# Designing a minibinder against an Oxalobacteraceae CAAX prenyl protease 2/Lysostaphin resistance protein A-like domain-containing protein

Target sequence: MYAPSAWDGVRLLLLSPLLEETVVRAGLQEWLMRRSSAAVWPALASAAAFSLLHLGSGWQAALAVLAPGLVLAMLYARTRSWRWCALAHSGMNAFAISVCSF

Starting binder: SAKKKALISALKEAIEIGIKLLKKLEDGDDEDAEEVKEEFLSAATIAQLMQFFLDDDDDDDEEEDEEIAPLTFTLTFLYYRIQPLVDKINN

Predicted complex (target, then binder):
Amino acid sequence: MYAPSAWDGVRLLLLSPLLEETVVRAGLQEWLMRRSSAAVWPALASAAAFSLLHLGSGWQAALAVLAPGLVLAMLYARTRSWRWCALAHSGMNAFAISVCSF
Amino acid sequence: SAKKKALISALKEAIEIGIKLLKKLEDGDDEDAEEVKEEFLSAATIAQLMQFFLDDDDDDDEEEDEEIAPLTFTLTFLYYRIQPLVDKINN
């Protein structure tokens, strides 16, 4: 296991959480929640979309992010704050880097 | 507002740099791509940090909000096109 490059550190802790949550939560999940009486369908759709964003890295990567995606979708459903979701996302990535890099 | 206009400009700049980077990666110009990669990372991160801190009670600029969303989507698409190619040159 090699140490993350500056590219990996910045993209995983800052760029990726910010981009992904603006698109998936502030965009897709919010749009669906405004058009749905139940929170469950927008949350499921956003978790699916989040997993699909990772499909380019392989189907295993898409499956691996399904659980974190559901957690972030539930957080968005309760807070309606993509910014809280982005912070949680960055924290999840920081934890993963710390655990897996050792 | 001036802050939202600055965000739009930053998003457009990041997109332009991202297109430049994608072309260099697809052409196999790995040395040139390395410099542009750092430029793209900086520009995109700055734009997203601006967006993170911008959204405090400035509701009167709905036209700017309509422009920001497509730019953010475009930047995200570029990011997912670029990332695997960058990973390839690092390995």

Every structure and outcome here is computed rather than measured.

## Round 1: Leu49Lys, Phe52Gln

The binder receives Leu49Lys and Phe52Gln, and predicted binding declines. In the starting design, both residues sit on helix 2 against target Leu18, with Phe52 also reaching target Trp82, Arg83 and Leu87. The variant cannot be placed reliably, perhaps because polar side chains suit this greasy patch poorly.

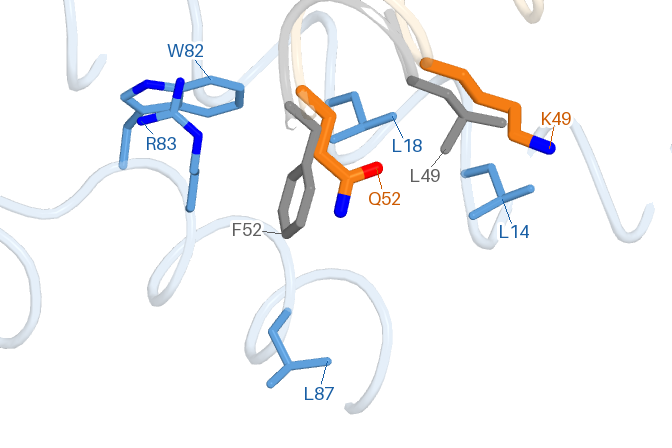
Phe52Gln and Leu49Lys near target Leu18, Trp82 and Arg83, with old side chains gray, new ones orange and target residues blue. Throughout, dashed lines are the polar contacts of just the one model drawn; a bond that most other predictions lack is treated as absent in the text.

## Round 2: Phe52Asp, Val86Phe

With Phe52Asp and Val86Phe, the binder's predicted hold loosens sharply. Again, no trustworthy pose emerges. Aspartate would bring a charge to the nonpolar patch, while phenylalanine might crowd target Trp7, which Val86 touches from helix 3. Either could be responsible.

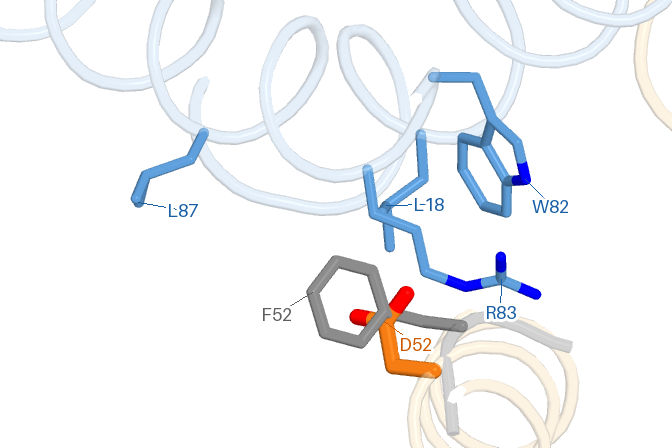
Phe52Asp beside target Leu18, Trp82, Arg83 and Leu87.

## Round 3: Gln48Thr, Phe73Tyr

Carrying Gln48Thr and Phe73Tyr, the binder is expected to attach about as firmly as before. Threonine keeps glutamine's contacts with target Leu18 and Leu19, and tyrosine rests on target Val23 as phenylalanine did. The starting design remains the current lead.

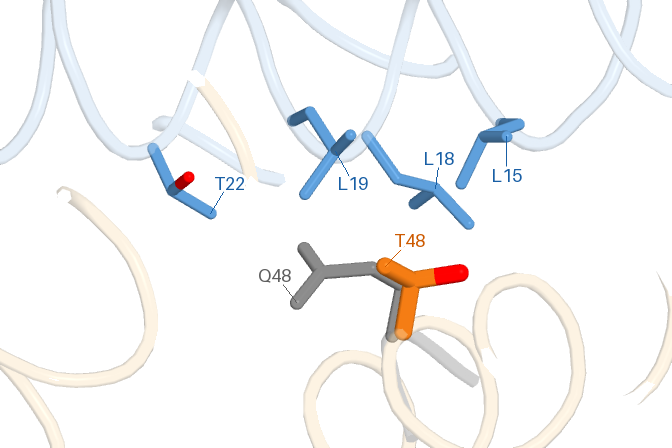
Gln48Thr near target Leu15, Leu18, Leu19 and Thr22.

## Round 4: Thr72Glu, Gln83Arg

Next is the Thr72Glu, Gln83Arg variant, whose modelled binding is far weaker than the current lead's. Thr72 only grazes target Thr22 and Val23, whereas Gln83 hydrogen-bonds to target Trp7 and Arg11. An arginine there could repel Arg11, but the variant's placement is too uncertain to tell.

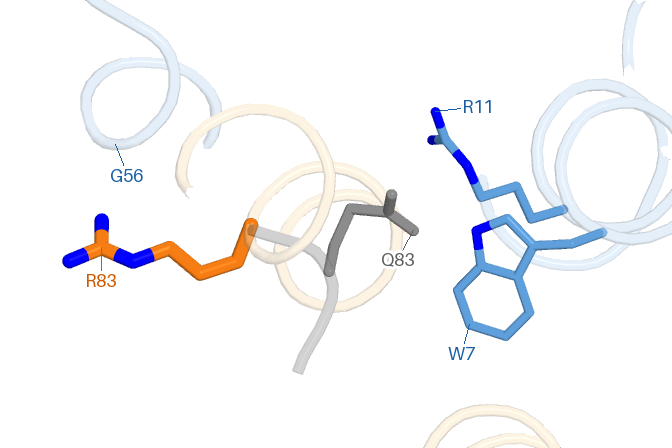
Gln83Arg laid onto the earlier design's pose, near target Trp7, Arg11 and Gly56.

## Round 5: Gln48Met, Tyr80Lys, Val86Ile, Lys88Ala

All told, the Gln48Met, Tyr80Lys, Val86Ile, Lys88Ala variant is predicted to bind more strongly. Met48 keeps target Leu18 and Leu19 and adds Thr22, plausibly because a flexible, nonpolar chain fits this surface. Lys80 replaces tyrosine's hydrogen bond to target Glu20 with a salt bridge and still touches target Leu53. Ile86 loses steady contact with target Trp7, and position 88 has none before or after.

Elsewhere, binder Thr76 gains a hydrogen bond to the backbone of target Leu19, while binder Gln83 lets go of target Arg11. The credit cannot be divided, and all four substitutions enter the current lead.

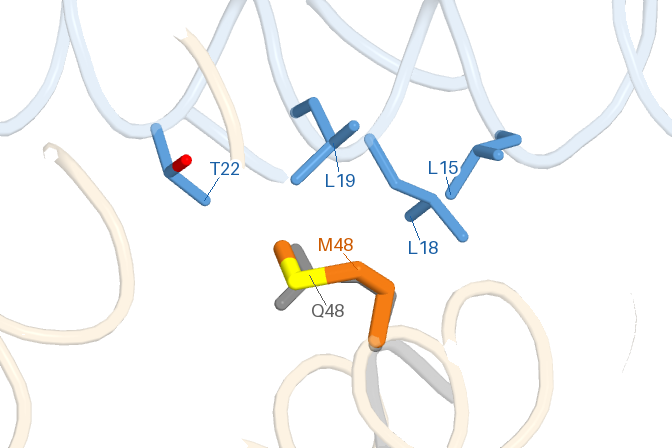
Gln48Met among target Leu15, Leu18, Leu19 and Thr22.

## Round 6: Leu49Gln, Thr72Arg, Phe73Met, Asp87Lys

The substitutions are Leu49Gln, Thr72Arg, Phe73Met and Asp87Lys, and computed binding falls. Arg72 settles against target Thr22, but Gln49 and Met73 only brush target Leu18 and Val23, respectively. Reversing the charge at binder position 87 removes its salt bridge to target Arg11. These losses may together outweigh the gain.

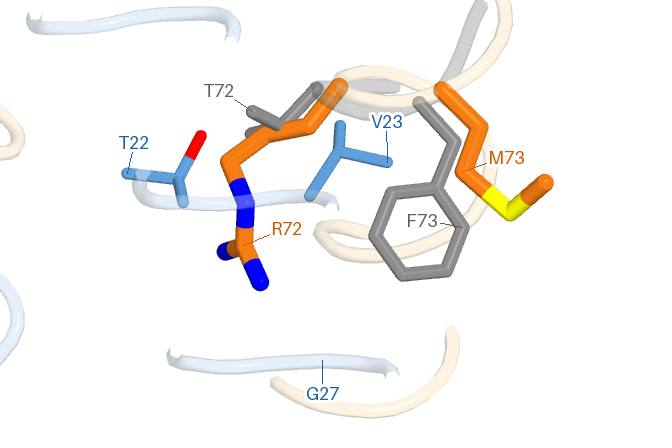
Thr72Arg and Phe73Met near target Thr22, Val23 and Gly27.

## Round 7: Leu41Ile, Phe52Leu, Pro84Ile

With Leu41Ile, Phe52Leu and Pro84Ile, the modelled grip is essentially unchanged, so the current lead stays. Leu52 gives up target Leu87 but keeps Leu18, Trp82 and Arg83, suggesting that a nonaromatic hydrophobe can serve here. Ile41 adds target Val10 to its Trp7 contact, and Ile84 takes proline's place against target Gly56. The salt bridge from binder Asp87 also disappears, so it seems dispensable in this setting.

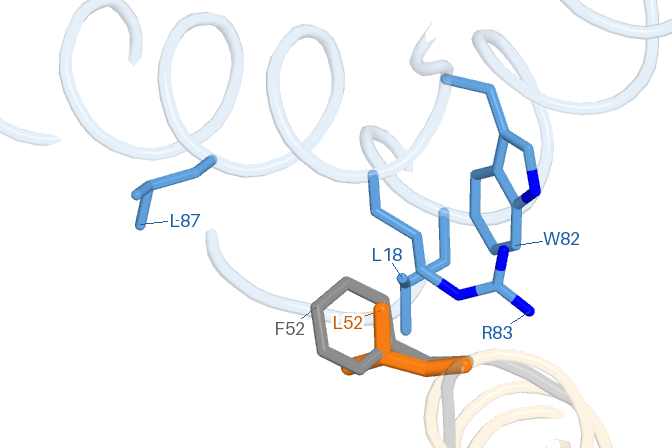
Phe52Leu beside target Leu18, Trp82, Arg83 and Leu87.

## Round 8: Ala44Met, Thr45Val, Gln51Asn, Asp56Ala

Carrying Ala44Met, Thr45Val, Gln51Asn and Asp56Ala, the binder is predicted to attach much less firmly. Ala56, in the loop, cannot make aspartate's salt bridge to target Arg83, although Asn51 preserves a backbone hydrogen bond to that residue. Val45 keeps target Leu14 but loses Val10. Met44 still meets target Leu15, yet its bulk may shift helix 2, since binder Met48 loses target Thr22.

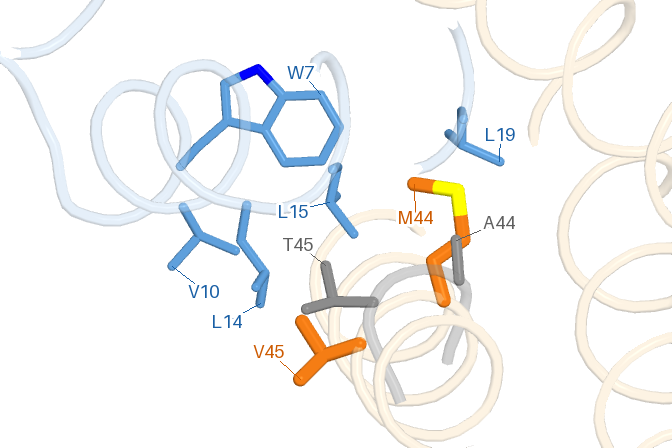
Thr45Val and Ala44Met near target Val10, Leu14 and Leu15.

## Round 9: Ala44Asp, Phe52Asn, Phe77Pro, Pro84Val

The Ala44Asp, Phe52Asn, Phe77Pro, Pro84Val variant has far weaker predicted binding than the current lead. No dependable pose is found. Asp44 and Asn52 put polar groups where the binder met target Leu15 and Leu18. Pro77 removes a ring from target Leu53 and may kink helix 3, obscuring any effect of Val84 near target Gly56.

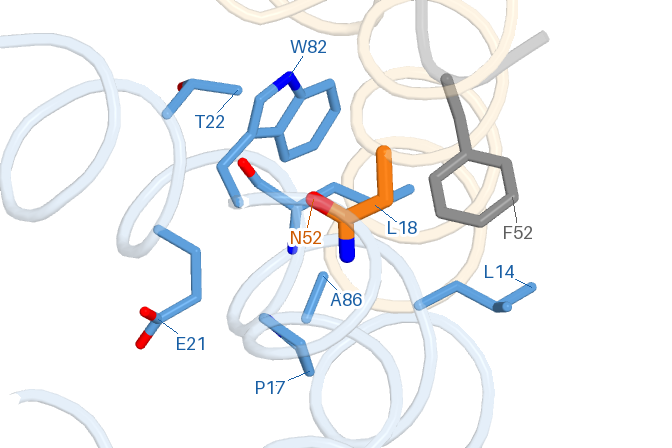
Phe52Asn laid onto the earlier design's pose, near target Leu18, Glu21 and Trp82.

## Round 10: Glu38His, Ser42Val, Thr45Met, Phe73Leu

Overall, the Glu38His, Ser42Val, Thr45Met, Phe73Leu variant is modelled to bind much like the current lead, and is not kept. His38 adds a hydrogen bond to target Trp7, while Val42 and Leu73 preserve contacts with target Trp7 and Val23. Met45 only skims target Val10 and Leu14, where threonine sat closely. Gains and losses may cancel.

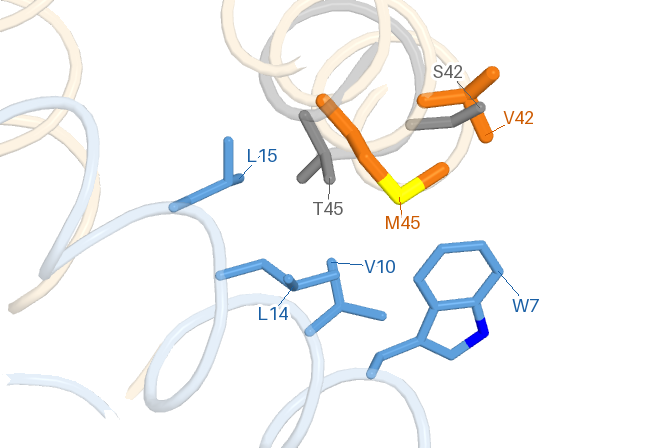
Thr45Met and Ser42Val near target Trp7, Val10, Leu14 and Leu15.

## Round 11: Asp32Gly, Pro70Ala

The binder receives Asp32Gly and Pro70Ala, and predicted binding improves. Neither position touches the target steadily, before or after, so direct contacts do not explain this. Alanine may steady helix 3, as it favors helices more than proline does. Elsewhere, binder Lys37 replaces Glu38 and Ser42 against target Trp7, and binder Leu41 and Gln83 pick up target Val10 and Arg11, respectively. Both substitutions join the current lead.

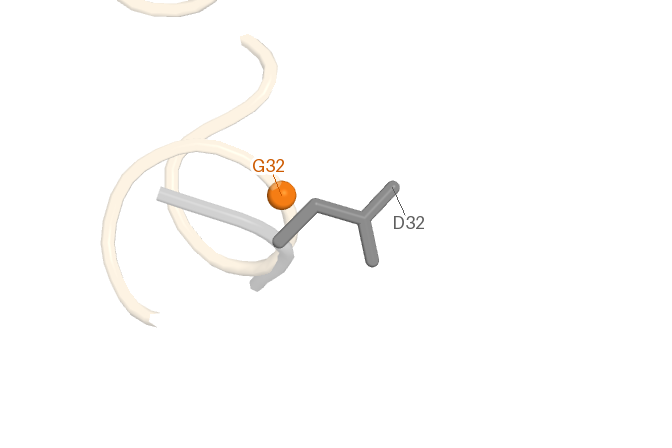
Asp32Gly, with no target residue close enough to be drawn.

## Round 12: Glu38Arg, Gln51Glu, Leu54Tyr, Leu75Glu

With Glu38Arg, Gln51Glu, Leu54Tyr and Leu75Glu, the computed hold loosens. Position 38 stays clear of the target, and positions 51 and 54 keep their backbone hydrogen bonds to target Arg83. Glu75 still lies against target Leu19, where a charge probably fits less well than leucine. Binder Gln83 also loses a hydrogen bond to target Ser57.

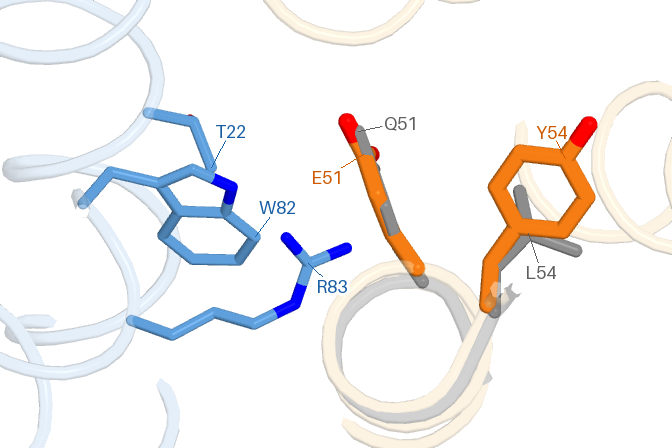
Gln51Glu and Leu54Tyr near target Thr22, Trp82 and Arg83.

## Round 13: Lys37Phe, Phe52Trp, Thr72Leu, Tyr79Gln

Carrying Lys37Phe, Phe52Trp, Thr72Leu and Tyr79Gln, the binder is expected to attach less firmly. Trp52 retains phenylalanine's contacts, Leu72 stays peripheral, and Phe37 slips to the edge of target Trp7. The likeliest cost is at binder position 79. Tyrosine spans target Arg11, Leu15, Ser16 and Leu19 and hydrogen-bonds to Ser16, whereas glutamine reaches only Leu19.

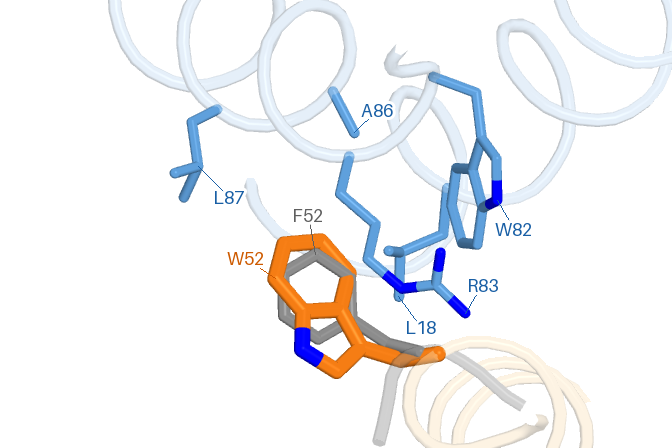
Phe52Trp beside target Leu18, Trp82, Arg83 and Leu87.

## Round 14: Met48Phe, Phe77Ala, Lys80Tyr, Pro84Glu

For the Met48Phe, Phe77Ala, Lys80Tyr, Pro84Glu variant, predicted binding is far below the current lead's. Phe48 adds target Leu15 and Glu84 stays against target Gly56, but Ala77 cannot reach target Leu53, and Tyr80 trades the salt bridge to target Glu20 for a hydrogen bond. Binder Phe73 and Leu75 lose their contacts too, and Tyr79 its hydrogen bond, suggesting that helix 3 sits less snugly.

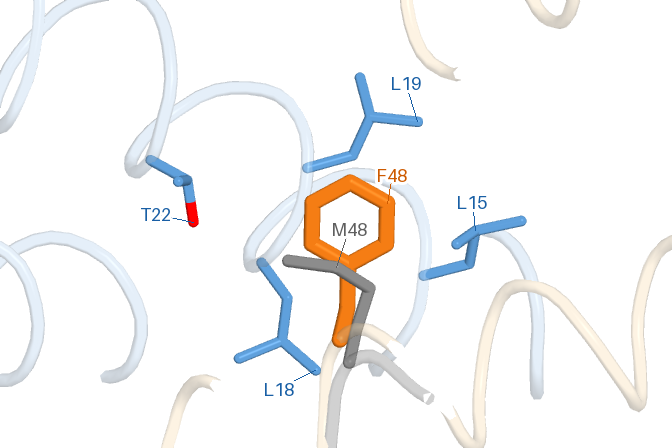
Met48Phe among target Leu15, Leu18, Leu19 and Thr22.

## Round 15: Leu41Val, Lys80Glu

All told, the Leu41Val, Lys80Glu variant is predicted to bind about as well as the current lead, which stays. Val41 keeps leucine's contacts with target Trp7, Val10 and Arg11. Glu80 still touches target Leu53 but puts a like charge beside target Glu20. The lack of a clear penalty argues against the salt bridge alone explaining round 5.

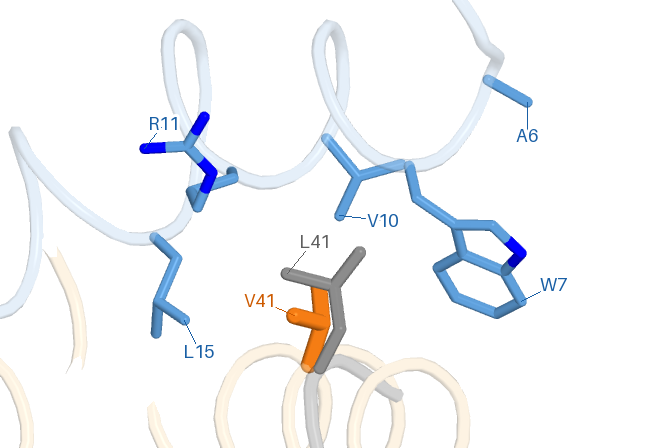
Leu41Val near target Trp7, Val10 and Arg11.

## Round 16: Lys3Ala, Lys37Tyr, Pro84Ile

The changes are Lys3Ala, Lys37Tyr and Pro84Ile, and modelled binding stays about level. Position 3, on helix 1, is away from the interface, and Ile84 again meets target Gly56. Tyr37 leaves target Trp7 for Tyr2, while binder Glu38 hydrogen-bonds to Trp7, apparently an even exchange. None is carried forward.

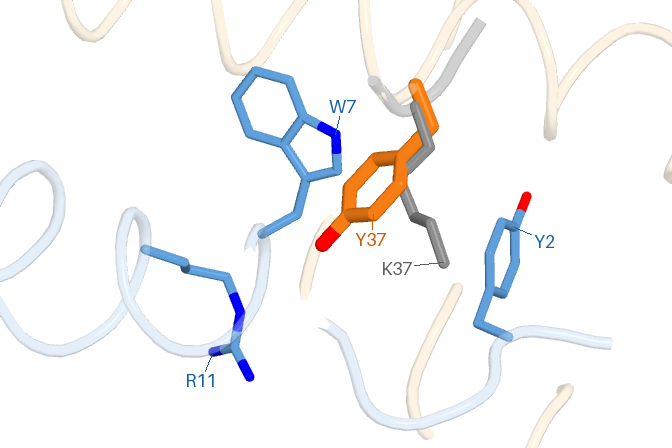
Lys37Tyr near target Tyr2, Trp7 and Arg11.

## Round 17: Met50Tyr, Phe73Val, Ile86Val

With Met50Tyr, Phe73Val and Ile86Val, the predicted hold tightens. Position 50 makes no steady target contact either way, and Val73 meets target Val23 more lightly than phenylalanine did. Position 86, whose isoleucine had regained target Trp7, keeps that contact as valine. Binder Asp87 gains a hydrogen bond to Trp7, which may help, though the contacts explain little else. This variant becomes the current lead.

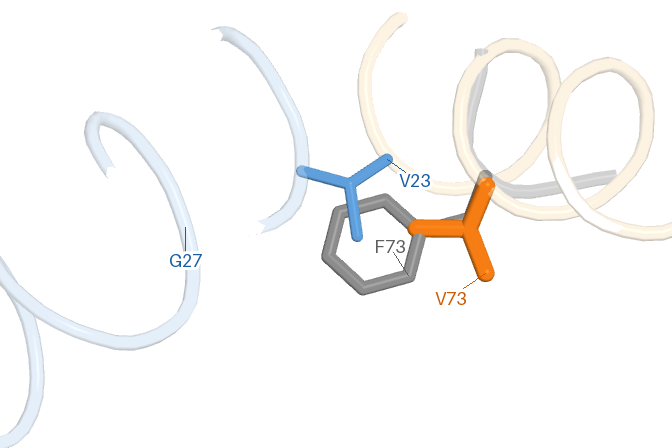
Phe73Val near target Val23 and Gly27.

## What this target wants from a binder

The round 17 design is the best overall, with far stronger predicted binding than the start and a confidently modelled interface. It carries Asp32Gly, Gln48Met, Met50Tyr, Pro70Ala, Phe73Val, Tyr80Lys and Lys88Ala.

Final binder: SAKKKALISALKEAIEIGIKLLKKLEDGDDEGAEEVKEEFLSAATIAMLYQFFLDDDDDDDEEEDEEIAALTVTLTFLYKRIQPLVDAINN

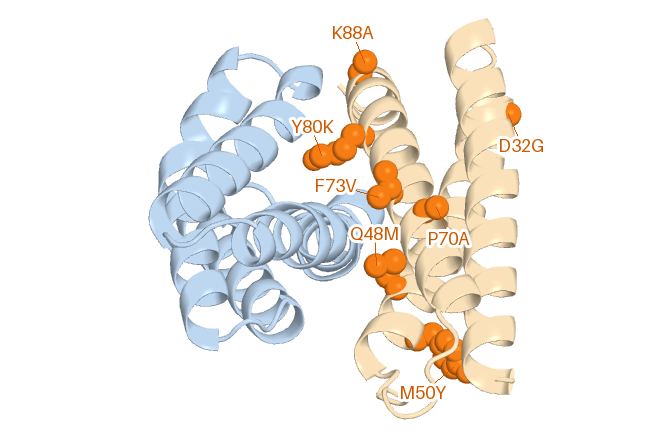
The final complex, with the target pale blue, the binder pale orange and side chains that differ from the start as orange spheres.

Substitutions always came in groups, so single-position preferences are inferences. On binder helix 2, the predictions favor a largely nonpolar face along target Trp7 to Thr22: an aliphatic residue at 41, small ones at 44 and 45, methionine at 48 and leucine at 49. Position 52 appears to need a sizeable hydrophobe against target Leu18 and Trp82, and the backbone at 51, 52 and 54 holds target Arg83.

On helix 3, they favor Leu75 and Thr76 against target Leu19, Phe77 against target Leu53, and Tyr79 across target Arg11 to Leu19. Gln83, Val86 and Asp87 cover the region around target Trp7 and Arg11. Lys80 complements target Glu20, though its charge seems negotiable, and position 73 accepts several sizes.

The predictions discourage polar residues at binder positions 49 and 52, charge at 44 or 75, positive charge facing target Arg11, and removing the rings at 77 and 79 or the acid at 56.